The target was a USP8_dimer domain-containing protein from Panagrellus redivivus.

Target sequence: MPLIKVCQSLDSLYNIAMAYLTEKDIEKAFGYFLRFVDAVVEQLPKHPNYSSITPEYNDKLCRRTIHAISTAEKLKTEIFKSYCS

Starting nanobody binder, numbered sequentially: QVQLVESGGGLVQAGGSLRLSCAASGRTDRINVMGWFRQAPGKERESVAAIILNSGPLHYADSVKGRFTISRDNSKNTVYLQMNSLKPEDTAVYYCAAFEIKRSSGLDIEIYWGQGTQVTVSS

A model of the two together, with the target as the first chain:
Amino acid sequence: MPLIKVCQSLDSLYNIAMAYLTEKDIEKAFGYFLRFVDAVVEQLPKHPNYSSITPEYNDKLCRRTIHAISTAEKLKTEIFKSYCS
Amino acid sequence: QVQLVESGGGLVQAGGSLRLSCAASGRTDRINVMGWFRQAPGKERESVAAIILNSGPLHYADSVKGRFTISRDNSKNTVYLQMNSLKPEDTAVYYCAAFEIKRSSGLDIEIYWGQGTQVTVSS
Repeated sequence: MPLIKVCQSLDSLYNIAMAYLTEKDIEKAFGYFLRFVDAVVEQLPKHPNYSSITPEYNDKLCRRTIHAISTAEKLKTEIFKSYCS
Repeated sequence: QVQLVESGGGLVQAGGSLRLSCAASGRTDRINVMGWFRQAPGKERESVAAIILNSGPLHYADSVKGRFTISRDNSKNTVYLQMNSLKPEDTAVYYCAAFEIKRSSGLDIEIYWGQGTQVTVSS
């Protein structure tokens, strides 16, 4: 898969997670945030053309990764509470 | 299991500098991201700086860009936060955090927090 298609998929994963968060579908939001984080930290660096990513786009990915991780932590707590109520 | 120990906090005058350290111990080979968060009284905890360990990308909050630098020492499993040009608004408890993506039964996340170190910037 070309690098630009990978980056488009990453943007889509994050946007889908944000959409589910806004609609309060916390289980789907959690899943899509984690898929995004995993793709950025584990999958993307293995791409043959990874070095072609601009510093600006890498900053955006890192910022979104930190937001996704922080949000997933909060959602995990909310999901656990929903099973106990 | 991962333990995080922060150090380097203290009282400093505005315009001064501090260097925070976060030493990680335990199963550190599985950590994906490390970073610094801070919490001022009456406010929510906010991200300050982070690094994706295996590939190197960095993130800084807009409020600290150009003043703070995150770095790491791979040989010591230690992450640093160099804080320059400190302002009273930087006063907070600073927490080190480490994040591990787990895949054992689907994707999950484990977050390890340090106990925090106080930074106080006087005017």

All structures and binding outcomes described here were computed predictions, not measurements.

Trial 1, I52F/F99I, was predicted to improve binding over the starting design. In CDR2, I52 had rested against target V41 and C62, and the larger F52 kept both while reaching T65 and I66. In CDR3, I99 met target I69 just as F99 had. Binder I101 gained contact with target V41, while binder V33 lost target I69. Fuller coverage of a largely nonpolar patch by F52 was a plausible cause, although the swaps were not separated. Both entered the baseline.

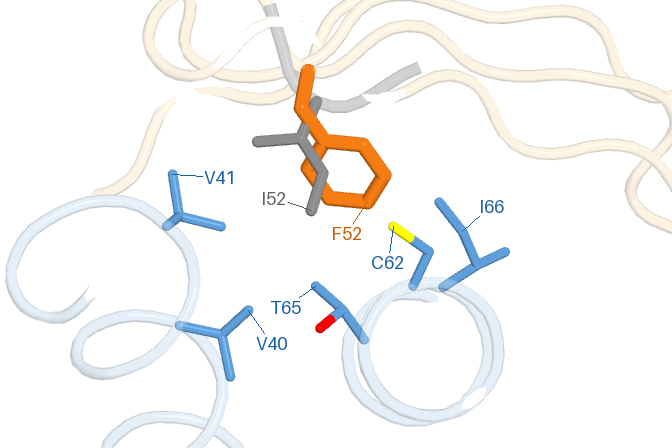
I52F beside target V41, C62, T65 and I66, with the old side chain in gray, the new one in orange and target residues in blue. Only one of the repeated predictions is pictured each time, with dashes for its possible hydrogen bonds; a bond that most other predictions lack is treated as absent in the text.

Trial 2 made the CDR2 swap H59T, and predicted affinity was higher. The histidine had lain against target R63 and I66, whereas threonine touched C62. Binder N54 also lost a hydrogen bond to target E42. These changes offered no clear reason for the gain, but T59 joined the baseline.

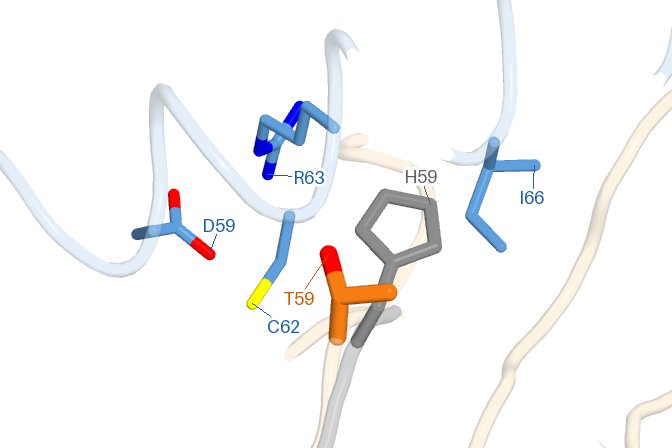
H59T with target D59, C62, R63 and I66.

In trial 3, F52Y was expected to reduce affinity sharply. Tyrosine kept target V41, C62 and T65 and formed a hydrogen bond to the C62 backbone, but it lost I66. Nearby, binder S55 and P57 lost their contacts with target Y50 and C62, respectively. The added hydroxyl may have shifted the ring and its loop, costing more than the new bond returned. F52 stayed.

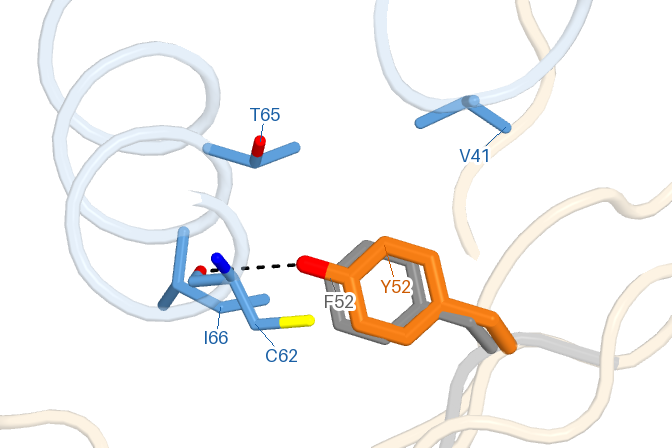
F52Y among target V41, C62, T65 and I66.

The pair S55D/L58N in trial 4 was predicted to diminish binding. Binder S55 had nestled against target P45 and Y50, but aspartate only grazed Y50. Binder L58 had brushed target D59, and its replacement made no lasting contact. A charge that favors water may have suited the proline and aromatic ring poorly, though either swap could have been responsible. Neither was kept.

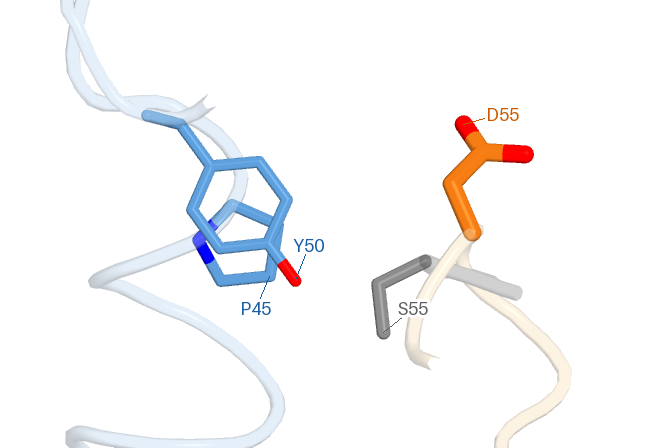
S55D near target P45 and Y50.

Trial 5 tested I111L in CDR3 and left predicted affinity essentially unchanged. Leucine touched target I69 and E73, as isoleucine had, suggesting that this site accepted either branching pattern in a nonpolar side chain of that size. The baseline retained I111.

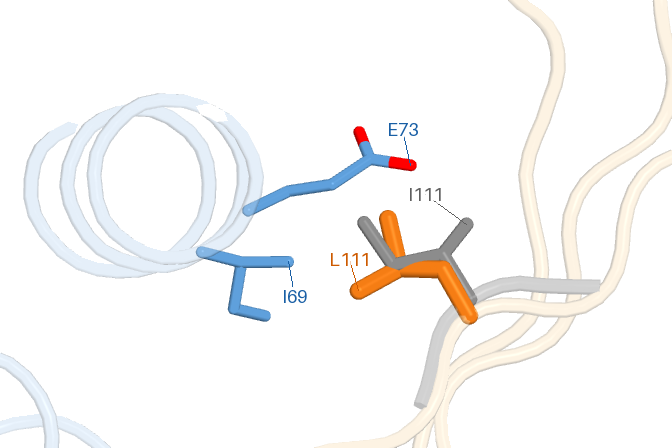
I111L against target I69 and E73.

With T59Y in trial 6, predicted binding was about level with the baseline. Tyrosine extended the contact from target C62 to R63 and I66. The site evidently had room for a ring, but covering more surface brought no computed advantage, and T59 remained.

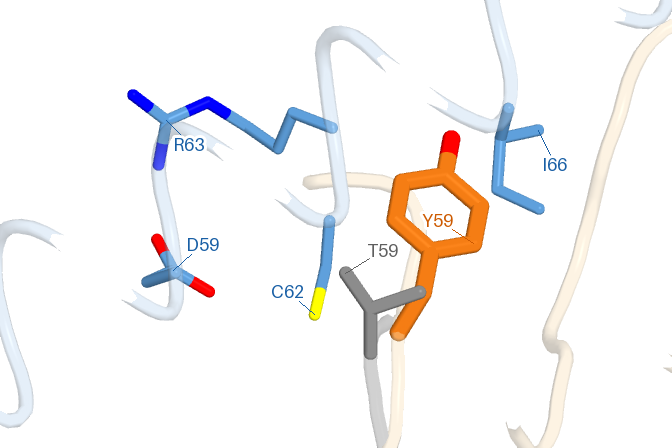
T59Y alongside target D59, C62, R63 and I66.

Trial 7, N54S/I99M, made no appreciable difference to predicted affinity. Binder N54 had only skimmed target E42, and serine had no steady partner. Methionine took over the contact with target I69, while binder I101 lost target V37. Unless the effects cancelled, position 54 contributed little and position 99 tolerated another nonpolar shape. The baseline was unchanged.

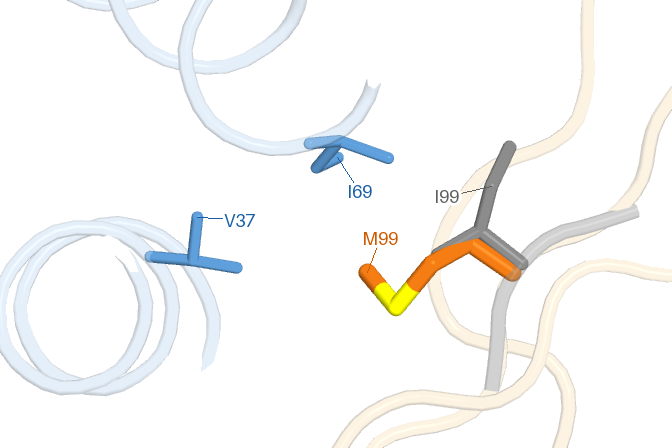
I99M near target V37 and I69.

Trial 8 introduced F52S, which was predicted to impair binding severely. Where the ring had spanned target V41, C62, T65 and I66, serine made only a glancing contact with V41. Binder N32, S55 and P57 also lost contacts, and new ones from V33, L58 and T59 did not compensate. This single swap suggested that F52 both filled the patch and supported the surrounding loops. Serine was rejected.

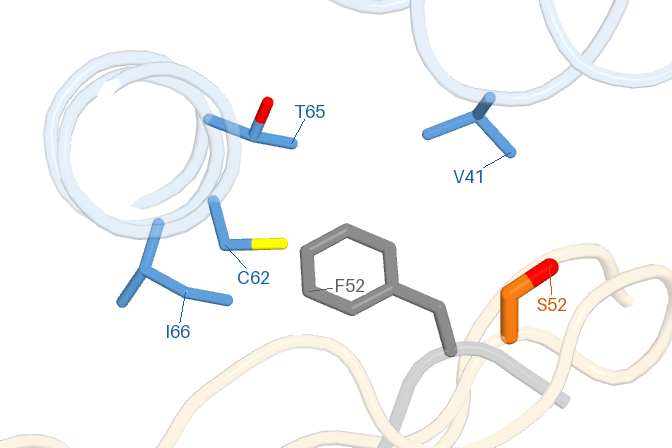
F52S facing target V41, C62, T65 and I66.

For S55Y/T59R in trial 9, predicted affinity was far lower. Y55 kept target P45 and Y50, added V40 and L44, and formed hydrogen bonds with target N58 and, through the backbone, Y50. R59 kept target C62 but brought its positive charge close to target R63. Repulsion between the arginines was one possible cause, and a strained fit of the bulky tyrosine was another. Despite the richer contacts, both swaps were dropped.

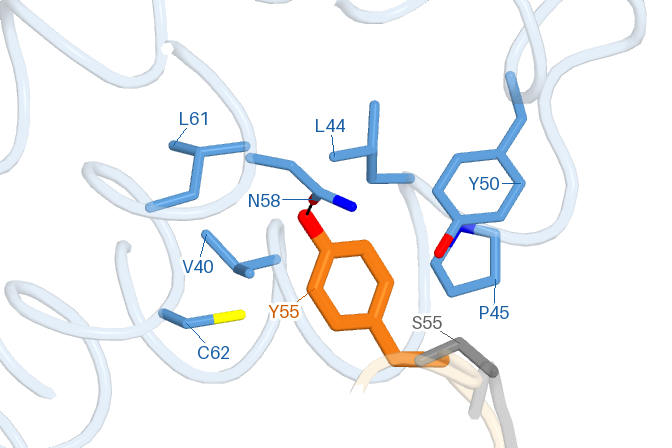
S55Y with target V40, L44, P45, Y50, N58, L61 and C62.

Trial 10 combined F52S/I109Y and was far inferior by the score. The complex could not be placed reliably, so the new contacts were unknown. In the baseline, CDR3 residue I109 had sat against target L34, I69 and A72, with a backbone hydrogen bond to K76. Because F52S alone had already caused a large predicted loss, little could be concluded about Y109. Neither swap was carried forward.

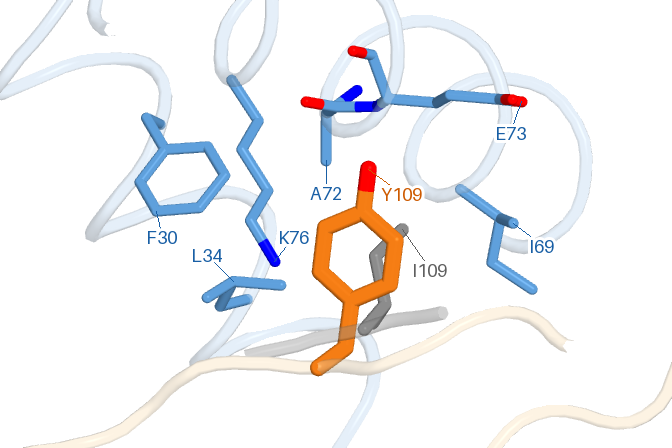
I109Y with target F30, L34, I69, A72, E73 and K76.

Predicted binding held roughly steady with I101L in trial 11. This CDR3 residue kept target V37 but traded V41 for D38. A similar nonpolar side chain could apparently settle a little differently along the helix without gain or penalty. I101 was retained.

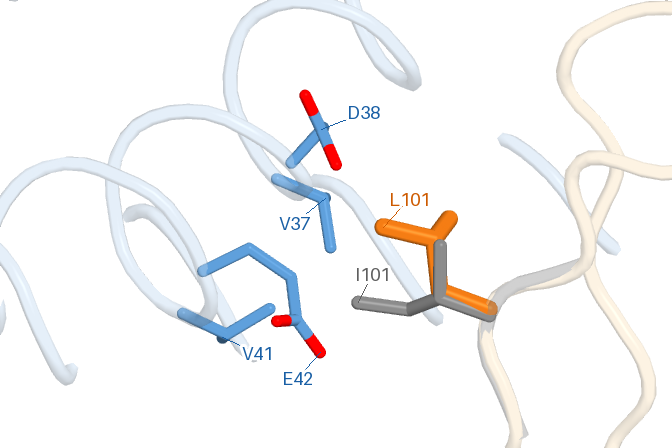
I101L beside target V37, D38, V41 and E42.

Trial 12, V33D/I99L, was expected to reduce affinity greatly. In CDR1, V33 had lightly touched target V41 and I66, while aspartate just reached I69. L99 preserved the contact with target I69, as methionine had earlier. Suspicion therefore fell on the aspartate, since a charge amid nonpolar residues can lose water without gaining a partner, but it was not tested alone. The pair was discarded.

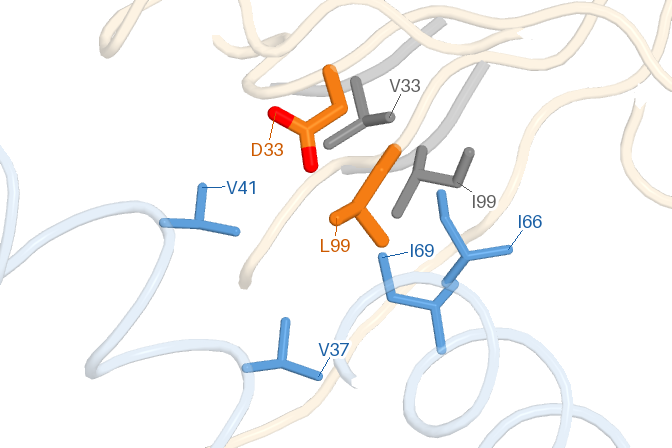
V33D/I99L with target V37, V41, I66 and I69.

In trial 13, T59L/I111G lowered predicted affinity by a wide margin. L59 reached target C62, R63 and I66, much as the tolerated tyrosine had. G111 made a backbone hydrogen bond to target E73 but had no side chain to cover I69 and E73. In the binder framework, W113 lost its hold on target E73, and E44 lost a salt bridge to target K74. Glycine seemed the likelier cause, perhaps by leaving a gap and loosening the end of CDR3, though the swaps were not isolated. The baseline stood.

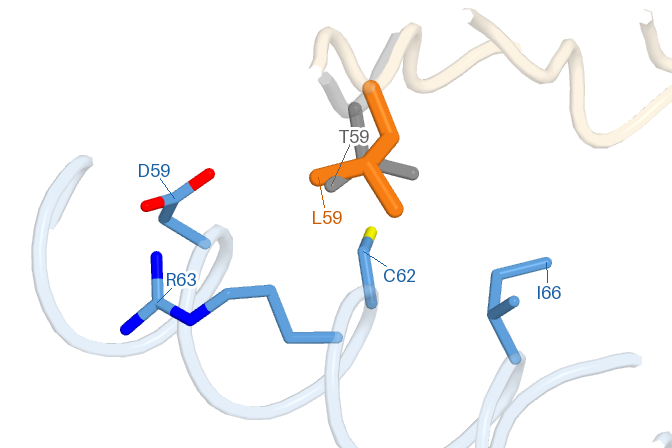
T59L near target D59, C62, R63 and I66.

Trial 14 paired P57S/R103Y and was predicted to boost binding. In CDR2, serine exchanged proline's contact with target C62 for a hydrogen bond to target N58. In CDR3, R103 had formed a salt bridge with target D38 and touched E42, whereas tyrosine lay against D38 and hydrogen-bonded to it. Binder V33 also settled against target V41. Exposed salt bridges compete with water, so a neutral partner for D38 may have served at least as well. Credit could not be divided, and both swaps joined the baseline.

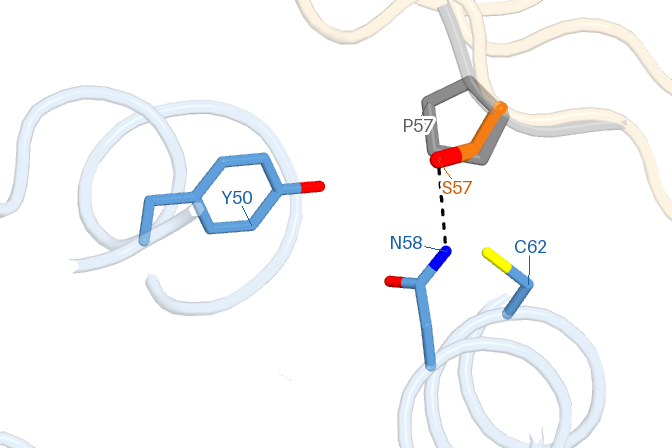
P57S with target Y50, N58 and C62.

Trial 15, N32I/F52L, was predicted to impair binding. In CDR1, I32 touched target V41 and E42 but could not make asparagine's hydrogen bond to E42. L52 held target V41 and C62 without reaching T65 or I66, resembling the original isoleucine. Binder V33 and I101 also slipped off target V41. The missing bond, the smaller footprint or both could have explained the decline, and neither swap was adopted.

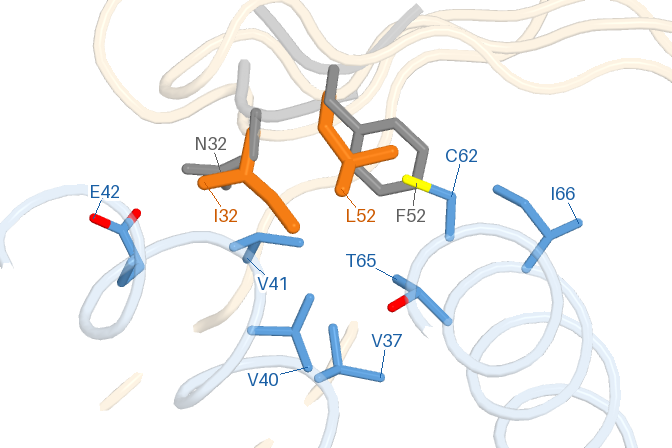
N32I/F52L among target V37, V40, V41, E42, C62, T65 and I66.

Trial 16 tried L107Y in CDR3, with little change in predicted affinity. Tyrosine kept leucine's contacts with target L34, R35 and D38 and added a hydrogen bond to D38, while binder I109 reached target F30. However, binder Y103 lost its own bond to D38, and binder V33 and I101 lost target V41. The gains and losses appeared to balance, so L107 stayed.

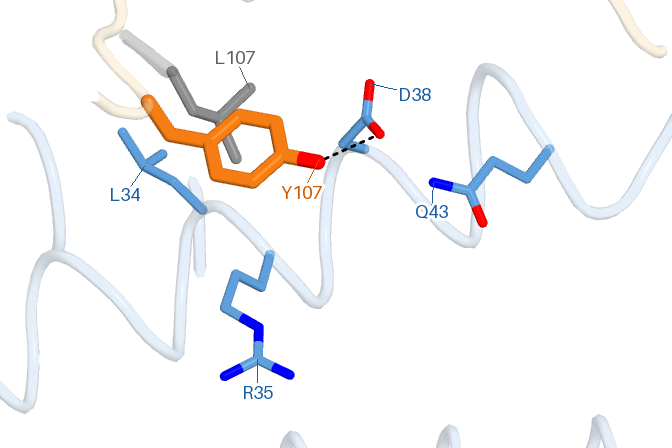
L107Y beside target L34, R35, D38 and Q43.

The best design was the baseline from trial 14, carrying I52F/P57S/H59T/F99I/R103Y. Its predicted affinity was far higher than that of the starting nanobody, and its interface was modelled with confidence.

Final sequence: QVQLVESGGGLVQAGGSLRLSCAASGRTDRINVMGWFRQAPGKERESVAAIFLNSGSLTYADSVKGRFTISRDNSKNTVYLQMNSLKPEDTAVYYCAAIEIKYSSGLDIEIYWGQGTQVTVSS

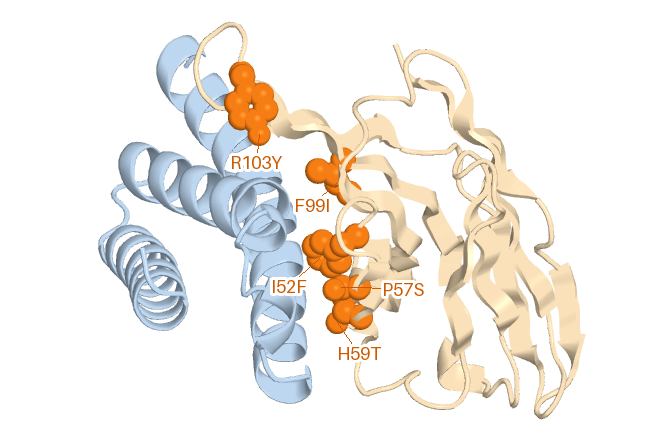
The whole final complex, with the target in pale blue, the binder in pale orange and side chains that differ from the start as orange spheres.

Overall, the predictions favored nonpolar coverage of the target's helical face, bordered by polar contacts. The clearest requirement was phenylalanine at binder position 52, spanning target V41, C62, T65 and I66. Both tyrosine and serine there were predicted to diminish binding greatly. Binder V33, I99, I101, L107, I109 and I111 extended the coverage across target L34, V37, V41 and I69. Similar nonpolar residues were tolerated at 99, 101 and 111, as was tyrosine at 107.

Around that core, the favored design placed binder S55 against target Y50 and used hydrogen bonds from binder N32 to target E42, S57 to N58, Y103 to D38 and W113 to E73. Binder position 59 did better with threonine than histidine and accepted tyrosine equally well. Salt bridges joined binder E44, R45, D62 and D108 to target K74, E73, R63 and K76, respectively, although their individual worth was untested.

On the weaker evidence of paired swaps, the predictions argued against aspartate at binder 33 or 55, a positive charge at 59 beside target R63, and glycine at 111. Extra contacts or hydrogen bonds alone were no guarantee of higher predicted affinity, particularly when they came at the expense of the fit around binder F52.